# Mutating a minibinder against D-malate degradation protein R

The target is D-malate degradation protein R from Cardiobacterium.

Target sequence: MRHFNDIYLFLHVARCGSFTAAAQQLGLSKSALSQSIGSLEQALGIRLFNRSTRSIALTAAGERLLAASAAPFAAIEAGLDRLREDSDGGLVRINAPQLACDWILLPKLQPLLAATPHIRVEITVDNRFVDIVGEGYDLGVRLGDDVAKDMVALRISPPLTMTLVASPQYLRDNPPPQTVDDLQHHRLIGLRLRHDDGTLLPWELTVDGERREYRPAAQVVVNQGRKQAALAHLGITQVSLPLVADELAHGALVEVLPACAVQYPPLYAYYPNRKGHASALLQVLAAIREG

Starting binder: MDDILDFSADSREGRKLIRIAREMREQGDDEQFDRIRRIMRSVSITGDIAPAYLLIRRVLRKNPDNSDVRSVFRYLKLLAMLDSE

In silico complex, binder last:
């Protein structure tokens, strides 16, 4: 691209609002910078700045060029910055769902990072089926162990349990159910996904050793915040055990029908099946593996 | 935006989505094929789990005995529930 450097200079002038300030940041004279912008304008046959005032004003064409080029150039600059950060081999980039970050990664990484300051961790919370190598991650985290043949899957959690909970205050006024059928007599906190105009999200429960679908007839329906609704004494809801671990330990919530809980596959870390991984990655993997 | 980008088959559920798409095309079911393409876009590009779940639920209603559809449905339901906590 013959004009790539000139577009870069244009972006600096537009961002700074001043030829003088942009020239100073770039280590150029004001006249050299102005000449480069003028050459770009001449080559395109299009003016990008108005020249008639003491202040810098973009033309309509200048506004369009700014809108089209600012994000791509920022991405290139960020990539160059990451290359400099990676030169010491101490950065580990992780792609993971929020649950994995809160339940496993942050708690298990805390002792490692406290003891090893040169190791740095960057966690991107992501629900996509991501190509971790193609997007520049060192490892990804997902539920389940079935990965491509060129990847290693390392178990990092016990099975994920979904269970019913309620507050002790709710249960003082509404004695705990003893069977799934008893749920019809309780206040239930249901989930309706955003943009779903259909039924509430059904629960999976274990009944007589089999998984069964239960459709709550809920008085309270939320798209998020079932834990907080239960803490507000509004009834019984289904949540993951990791979400409420502290509340269960301190008695702010209690399990209801624990025999009906359902287990799902553990979380796994995924990374390339090759030799020569950086020491920082190997230490992170050792810290997060299920022991 | 052209067609859906290359879809990664690195996960079990990703491979099942590809199989379902092939089956719907072989059956000439353009409506279900389009739903699968939109699911693949949601889980590959945007990360919008709730729309993907709603779409697979519709596919399941028309294909209740398809084991791949059931498997993807259960997985996306779990992800949608966790994402909404």
């Amino acid at each position: 691209m013959r004009h790539f450097n000139d577009i870069y200079l244009f972006l600096h002038v537009a961002r700074c609002g001043s030829f003088t300030a942009a020239a100073q940041q770039l280590g150029l004279s004001k006249s050299a910078l102005s000449q480069s912008i003028g050459s770009l304008e001449q080559a395109l046959g299009i003016r990008l700045f108005n020249r008639s005032t003491r202040s810098i004003a973009l033309t309509a064409a200048g506004e369009r060029l700014l809108a089209a080029s600012a994000a791509p150039f920022a991405a290139i600059e960020a990539g160059l910055d990451r290359l400099r950060e990676d030169s010491d081999g101490g950065l580990v980039r992780i792609n993971a769902p929020q649950l994995a970050c809160d339940w496993i990664l942050l708690p298990k990484l805390q002792p490692l990072l406290a003891a090893t300051p040169h190791i740095r961790v960057e966690i991107t919370v992501d629900n996509r089926f991501v190509d971790i190598v193609g997007e520049g991650y060192d490892l990804g985290v997902r539920l389940g162990d079935d990965v491509a043949k060129d990847m290693v899957a390392l178990r990092i959690s016990p099975p994920l349990t979904m269970t019913l909970v309620a507050s002790p205050q709710y249960l003082r006024d509404n004695p705990p159910p003893q069977t799934v059928d008893d749920l019809q007599h309780h206040r239930l906190i249901g989930l309706r996904l955003r943009h779903d105009d259909g039924t509430l999200l059904p629960w999976e429960l274990t009944v007589d050793g089999e998984r069964r679908e239960y459709r709550p007839a809920a008085q309270v329906v939320v798209n998020q915040g079932r834990k907080q609704a239960a803490l507000a004494h509004l009834g019984i809801t289904q949540v993951s055990l990791p979400l409420v671990a502290d509340e269960l330990a301190h008695g702010a919530l209690v399990e209801v029908l624990p025999a009906c809980a359902v287990q799902y596959p553990p979380l796994y870390a995924y990374y390339p099946n090759r030799k020569g991984h950086a020491s920082a990655l190997l230490q992170v993997l050792a810290a997060i593996r299920e022991g | 935006m052209d067609d859906i980008l290359d879809f990664s088959a690195d996960s079990r559920e990703g491979r099942k989505l590809i199989r379902i798409a092939r089956e719907m095309r072989e059956q000439g079911d353009d409506e279900q094929f389009d739903r699968i393409r939109r699911i693949m876009r949601s889980v590959s590009i945007t990360g919008d789990i709730a729309p993907a779940y709603l779409l697979i639920r519709r596919v399941l209603r028309k294909n209740p005995d398809n084991s791949d559809v059931r498997s993807v449905f259960r997985y996306l339901k779990l992800l949608a529930m966790l994402d909404s906590e």

All structures and effects on binding described here are computed predictions, plausible but not measured.

## 1. A50Q

Ala50, in helix 3 of the binder, rests against the target's Leu193. Carrying A50Q, the binder is predicted to bind like the starting design, which remains the current lead.

Gln50 keeps the same partner, while the binder's Asp3 and Asp6 pick up contacts with target Arg64 and Ala67. There seems to be room for a longer, polar side chain here, but no reward for it.

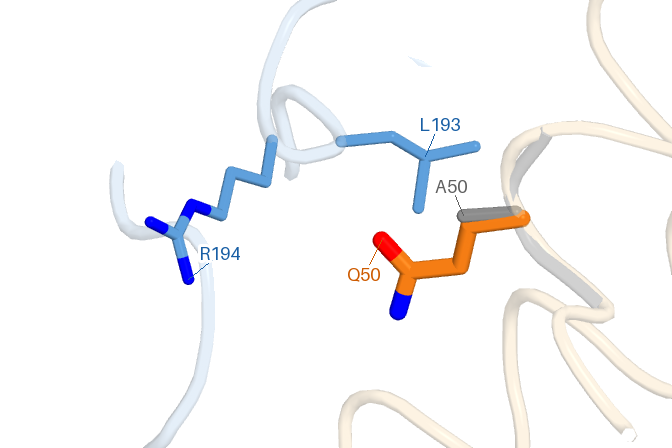
A50Q near target Leu193 and Arg194, with the old binder overlaid on the new pose, the old side chain gray, the new one orange and target residues blue. Throughout, dashed lines are the polar contacts of just the one model drawn; the description keeps to bonds found in a majority of the models.

## 2. L54P+E85I

The binder's Leu54, in helix 3, touches target Asp196. Its terminal Glu85 hydrogen-bonds to target Gly225 and Ser240 and leans on Leu243. The L54P+E85I mutant is expected to bind the target worse, and is set aside.

Pro54 only grazes target His195. Ile85 keeps Gly225 and Leu243 but loses the bonds to Ser240. Proline may strain the helix, and isoleucine cannot replace a carboxylate's hydrogen bonds, so either mutation could be responsible.

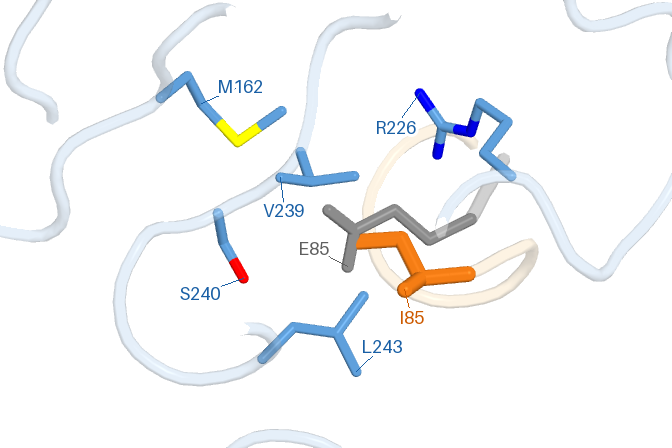
E85I among target Arg226, Val239, Ser240 and Leu243.

## 3. D10F+S11F

In the binder's N-terminal loop, Asp10 forms a backbone hydrogen bond with target Ala148 and sits near the like-charged Asp131. Its neighbor Ser11 just brushes target Phe129 and Asp146. With D10F+S11F, the predicted association seems to hold, and the current lead stays.

Phe10 keeps the backbone bond, and Phe11 reaches target Phe129, Val130, Arg142, Val147 and Tyr270. Elsewhere, binder Lys77 leaves target Leu201. The contacts do not explain why so much added packing brings no gain.

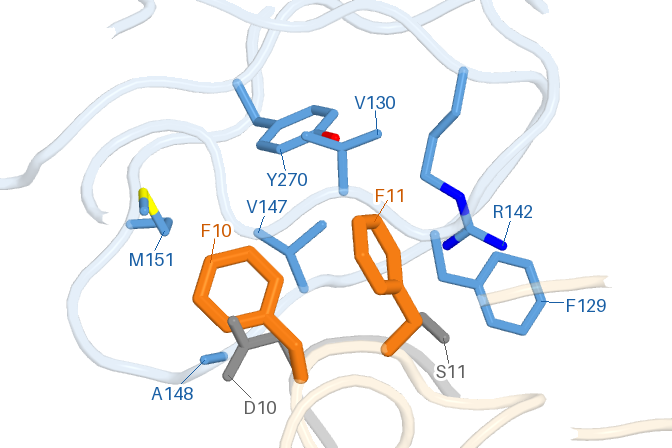
D10F+S11F near target Phe129, Arg142, Ala148 and Tyr270, with the old binder overlaid on the new pose.

## 4. L17E+Y53D

Leu17, in binder helix 1, lightly touches target Phe129, while Tyr53, in binder helix 3, lies against target Leu193 and Leu201. L17E+Y53D is predicted to impair binding severely, and is dropped.

No reliable placement of the binder emerges, so new contacts cannot be read. Both mutations put a negative charge near hydrophobic target side chains, which is probably costly, but their effects cannot be separated.

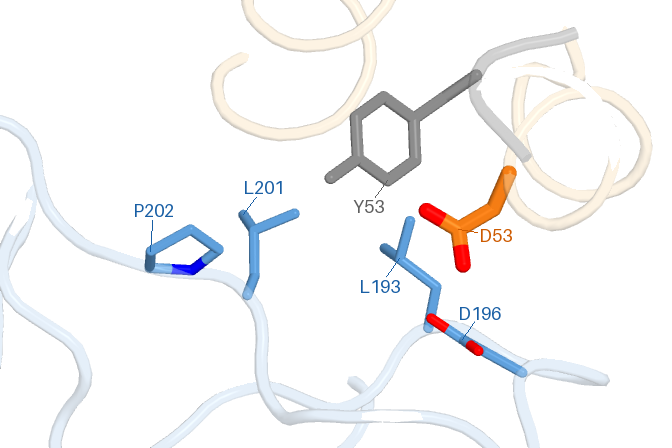
Y53D near target Leu193, Asp196 and Leu201, with the mutant overlaid on the earlier design's pose.

## 5. S11L

The binder's loop residue Ser11 makes only glancing contact with target Phe129 and Asp146. Carrying S11L, the binder is predicted to bind better, and this mutant becomes the current lead.

Leu11 nestles against target Phe129, Arg142 and Tyr270. Nearby, binder Phe7 gains contact with target Phe129, and binder Ser8 with target Asp131. Leucine likely fills a partly aromatic patch that serine leaves open. Phenylalanine reached this patch without benefit, so either shape matters or the accompanying D10F masked a gain.

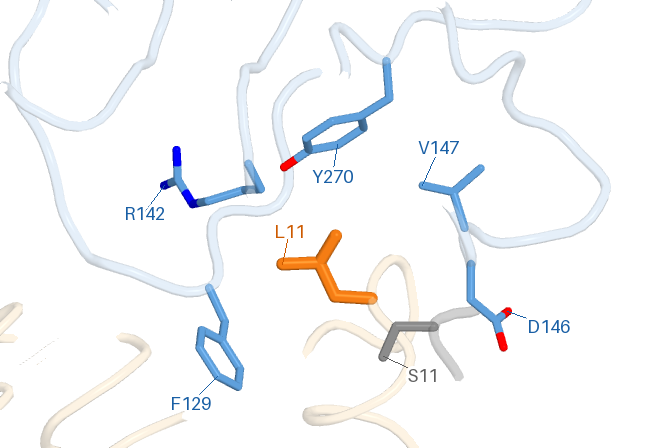
S11L beside target Phe129, Arg142 and Tyr270.

## 6. L54A

In the current lead, Leu54 of helix 3 only skims target Arg194. The L54A mutant is expected to bind the target about as well, and is not adopted.

Ala54 has no lasting target contact, and binder Glu85 loses its backbone bond to target Gly225. The leucine side chain apparently contributes little here.

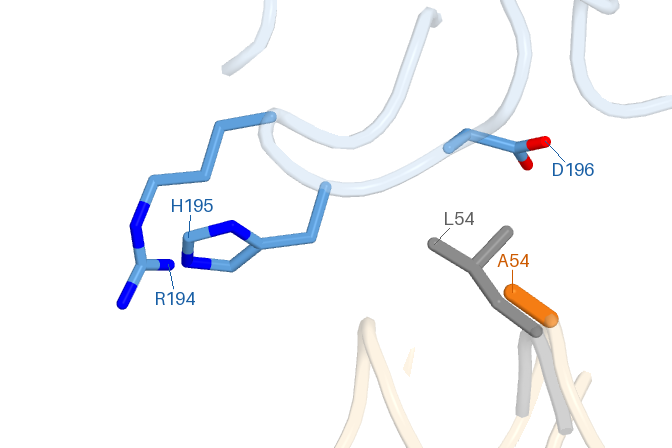
L54A near target Arg194, His195 and Asp196.

## 7. F7P+L17I

The binder's Phe7, in the N-terminal loop, and Leu17, in helix 1, both touch target Phe129. With F7P+L17I, the modelled association seems to improve, so the current lead now carries F7P+S11L+L17I.

Pro7 and Ile17 both stay on that ring. Binder Ser8 gains a backbone hydrogen bond with target Phe129 and contact with Val130, and binder Asp10 meets target Met151. Proline restricts the backbone and may hold the loop in a shape that fits the target, although neither mutation is tested alone.

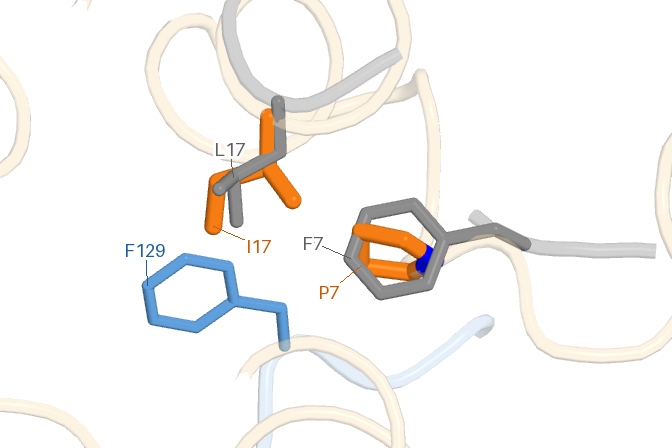
F7P+L17I around target Phe129.

## 8. A80F+M81I

In binder helix 4, Ala80 touches target Leu193. Its neighbor Met81 lies against target Met162 and Leu201, with its backbone bonded to Arg226. Carrying A80F+M81I, the binder is predicted to bind far worse than the current lead, which stays.

These local contacts survive, and Phe80 adds target Leu191. However, binder Pro7 and Ser8 lose their hold on target Phe129 and Val130. Extra bulk or branching in helix 4 may change how the binder sits, at the expense of the loop.

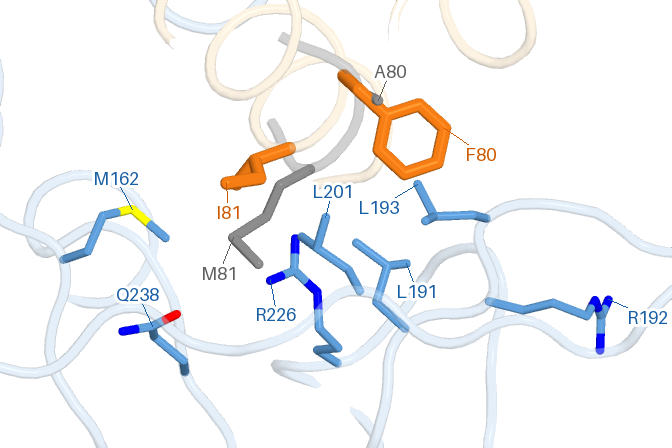
A80F+M81I among target Met162, Leu191, Leu193 and Leu201.

## 9. I4V+R74E

Ile4, near the binder's N-terminus, rests on target Ala67 and Ala68, while Arg74, in binder helix 4, has no consistent target partner. The I4V+R74E mutant is computed to bind about the same, leaving the current lead in place.

Val4 loses the alanine contacts, and Glu74 lies near the like-charged target Glu204. That both changes are tolerated together suggests these positions are peripheral.

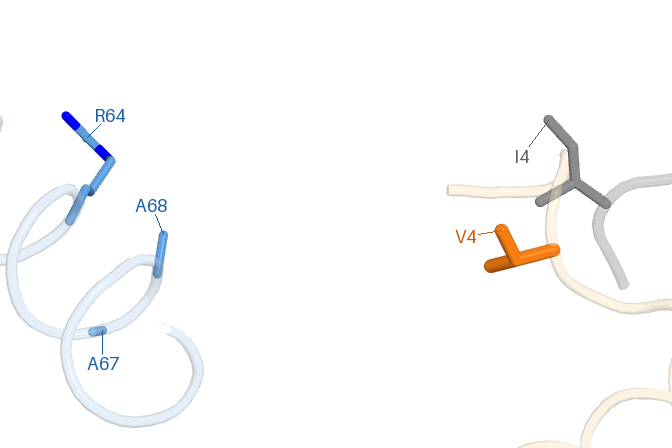
I4V near target Arg64, Ala67 and Ala68.

## 10. I4M+D10G

Binder Ile4 touches target Ala67 and Ala68. In the same loop, Asp10 bonds through its backbone to target Ala148, touches Met151 and lies near Asp131 and Asp150. With I4M+D10G, the predicted association deteriorates sharply, and the pair is discarded.

Met4 finds no stable partner, Gly10 keeps only the backbone bond, and binder Ser8 loses its backbone bond to target Phe129. Since mutant 9 tolerates losing the position 4 contacts, glycine's flexibility is the likelier cause, though it is not isolated.

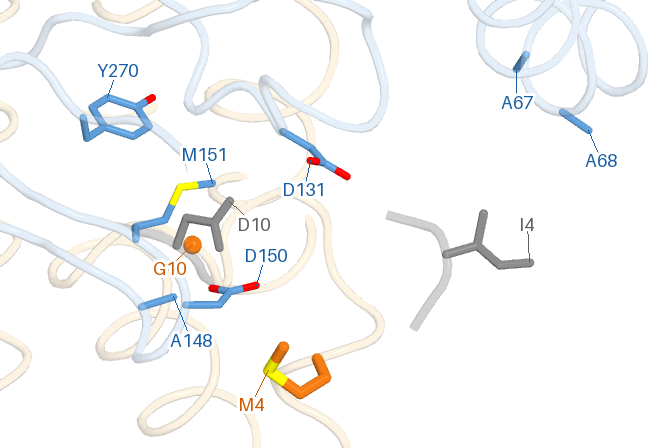
I4M+D10G with target Ala67, Ala68, Ala148 and Met151.

## 11. G47T

Gly47, in the loop between binder helices 2 and 3, makes faint contact with target Asn127 and Arg128. G47T is predicted to weaken binding greatly, and is not kept.

Thr47 hardly reaches Arg128, the binder shifts, and its Pro7 and Ser8 lose contacts with target Phe129 and Val130. The turn probably needs glycine's small size or unusual backbone angles. A residue can matter while scarcely touching the target.

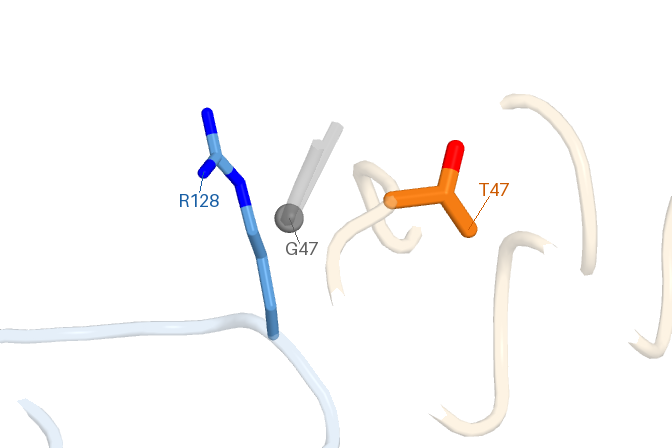
G47T beside target Arg128.

## 12. Y75R

Tyr75, in binder helix 4, sits against target Phe129 and hydrogen-bonds to the backbone of Leu143. Carrying Y75R, the binder is expected to bind worse than the current lead, so tyrosine stays.

Arg75 keeps the hydrogen bond but loses Phe129, and the salt bridge from binder Arg15 to target Asp146 also disappears. Arginine apparently replaces tyrosine's polar role but not its aromatic packing.

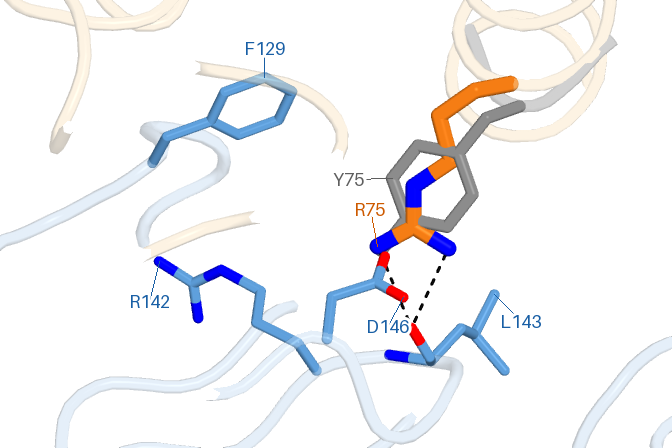
Y75R among target Phe129, Arg142, Leu143 and Asp146.

## 13. P7E+L54M

The binder's loop residue Pro7 rests on target Phe129, and its Leu54, in helix 3, touches target Asp196. The P7E+L54M mutant is modelled as a worse binder, and is set aside.

Met54 contacts target His195 and Asp196, but Glu7 has no settled partner, and binder Ser8 loses target Phe129, Val130 and Asp131. Given the earlier tolerance of L54A, removing the proline is the more plausible cause.

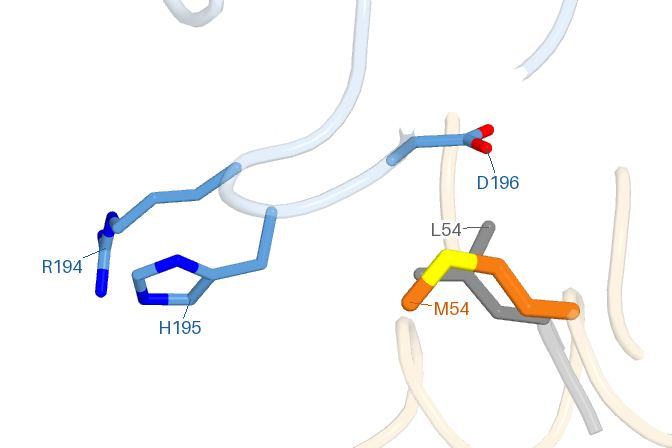
L54M near target Arg194, His195 and Asp196.

## 14. V43I

Val43, in binder helix 2, meets target Phe129 through both packing and a backbone hydrogen bond. With V43I, the computed association seems to hold, and the current lead is unchanged.

Ile43 preserves both interactions, while binder Ile17 loses touch with the ring. The larger side chain may simply compete for space around an already well-covered residue.

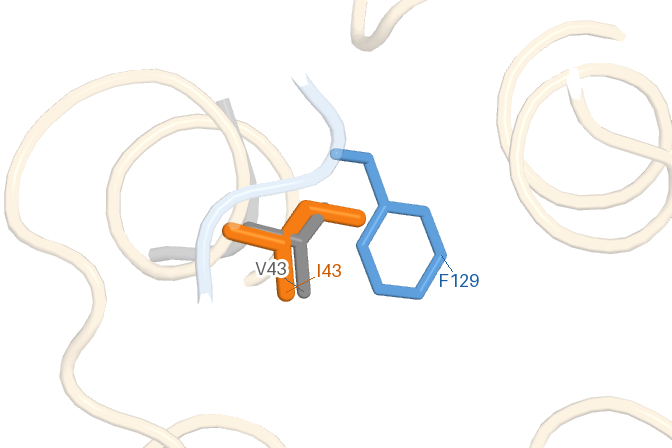
V43I beside target Phe129.

## 15. S84D+E85Y

At the end of binder helix 4, Ser84 touches target Leu191. The terminal Glu85 hydrogen-bonds to target Ser240 and rests on Leu243. S84D+E85Y is predicted to impair binding by a wide margin, and is dropped.

Asp84 forms a salt bridge with target Arg226 and bonds to the backbone there, while Tyr85 turns to target Gln98, Asp102 and Gln224. But the binder shifts, losing the Ser240 bonds, its Pro7 contact with target Phe129 and its Arg15 salt bridge. The new interactions seem to come at the cost of the overall fit.

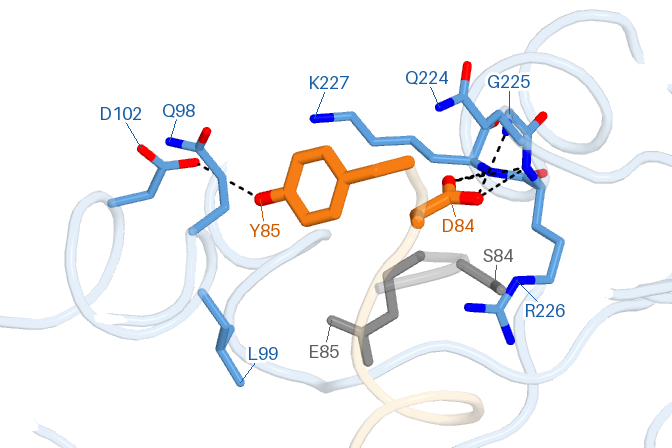
S84D+E85Y near target Gln98, Asp102, Gln224 and Arg226, with the old binder overlaid on the new pose.

## 16. I49N+L79V

The binder's Ile49, in helix 3, leans on target Asn127, and its Leu79, in helix 4, on target Phe129. Carrying I49N+L79V, the binder is predicted to bind worse, so neither mutation is kept.

Asn49 only grazes Asn127, and Val79 leaves Phe129, just brushing target Leu143. Binder Ser8 also loses its backbone bond. A more polar residue at 49, a shorter one at 79, or both, probably loosen the packing around this target loop.

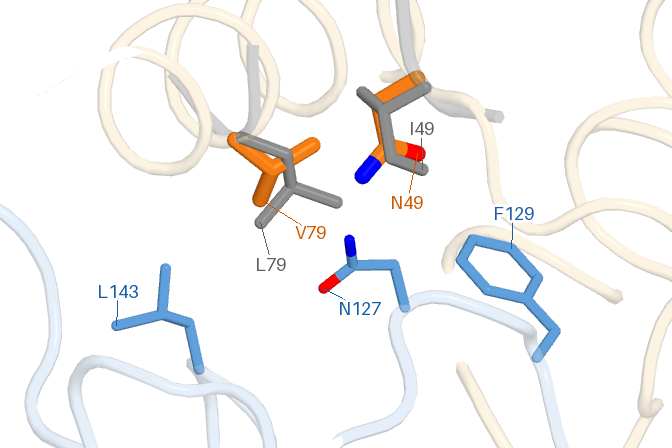
I49N+L79V with target Asn127, Phe129 and Leu143.

## 17. S8A+I49F

The binder's loop residue Ser8 bonds to the backbone of target Phe129 and touches Val130 and Asp131, while binder Ile49 meets target Asn127. The S8A+I49F mutant is expected to bind the target worse, and the current lead stands.

Ala8 and Phe49 both touch Phe129, but the backbone bond is gone, and binder Pro7, Glu13 and Ile17 lose that ring. Phe49 may crowd them out, or Ala8 may reshape the loop.

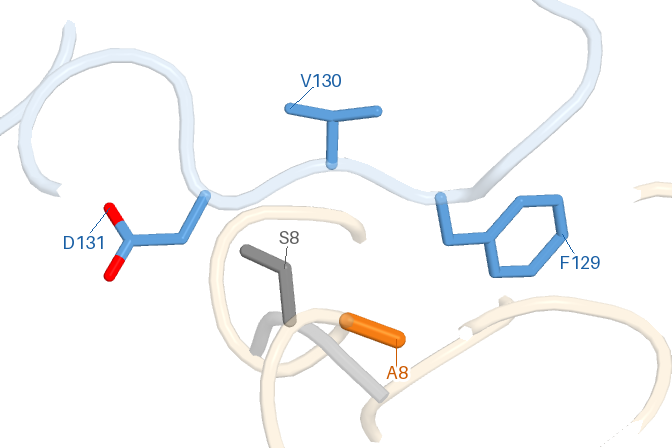
S8A beside target Phe129, Val130 and Asp131.

## What this target wants from a binder

The best design by predicted binding carries F7P+S11L+L17I.

Final sequence: MDDILDPSADLREGRKIIRIAREMREQGDDEQFDRIRRIMRSVSITGDIAPAYLLIRRVLRKNPDNSDVRSVFRYLKLLAMLDSE

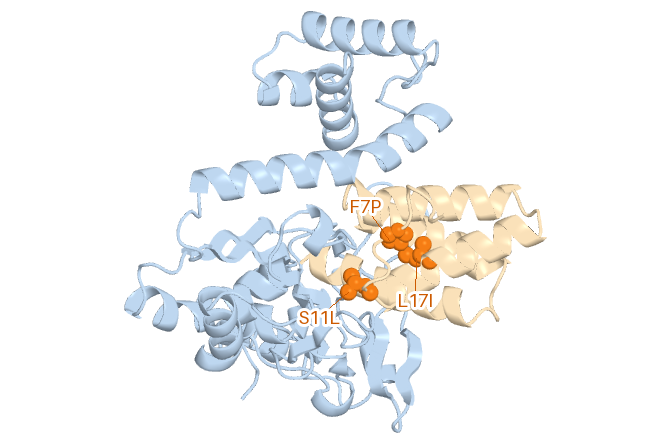
The final complex, with the target pale blue, the binder pale orange and the side chains that differ from the start as orange spheres.

The predictions favor enclosing target Phe129 in well-fitted, largely nonpolar side chains: the binder's Pro7, Leu11, Ile17, Val43, Tyr75 and Leu79. The clearest evidence is for leucine at 11, which also reaches target Arg142 and Tyr270, and for tyrosine over arginine at 75. They also favor an N-terminal loop shaped so that binder Ser8 can bond to the backbone of Phe129, a bond missing from many of the poorer mutants.

Across the rest of the interface, the favored design sets binder Tyr53, a small Ala80 and an unbranched Met81 against target Leu193, Leu201 and Met162, and binder Ile49 against target Asn127. Its Glu85 hydrogen-bonds to target Ser240, and its Arg15, Arg57 and Lys77 pair with target Asp146, Asp196 and Glu213. These preferences are less certain, since the positions are mutated only in pairs or not at all.

Binder positions 4, 43, 50, 54 and 74 tolerate some change without predicted gain. The predictions argue against threonine in place of Gly47 and, more tentatively, against glycine at 10, proline within helix 3, added bulk at 80 and acidic residues facing the hydrophobic patches. Above all, they favor judging a mutation by the whole interface, because new local contacts often come with a weaker hold on target Phe129.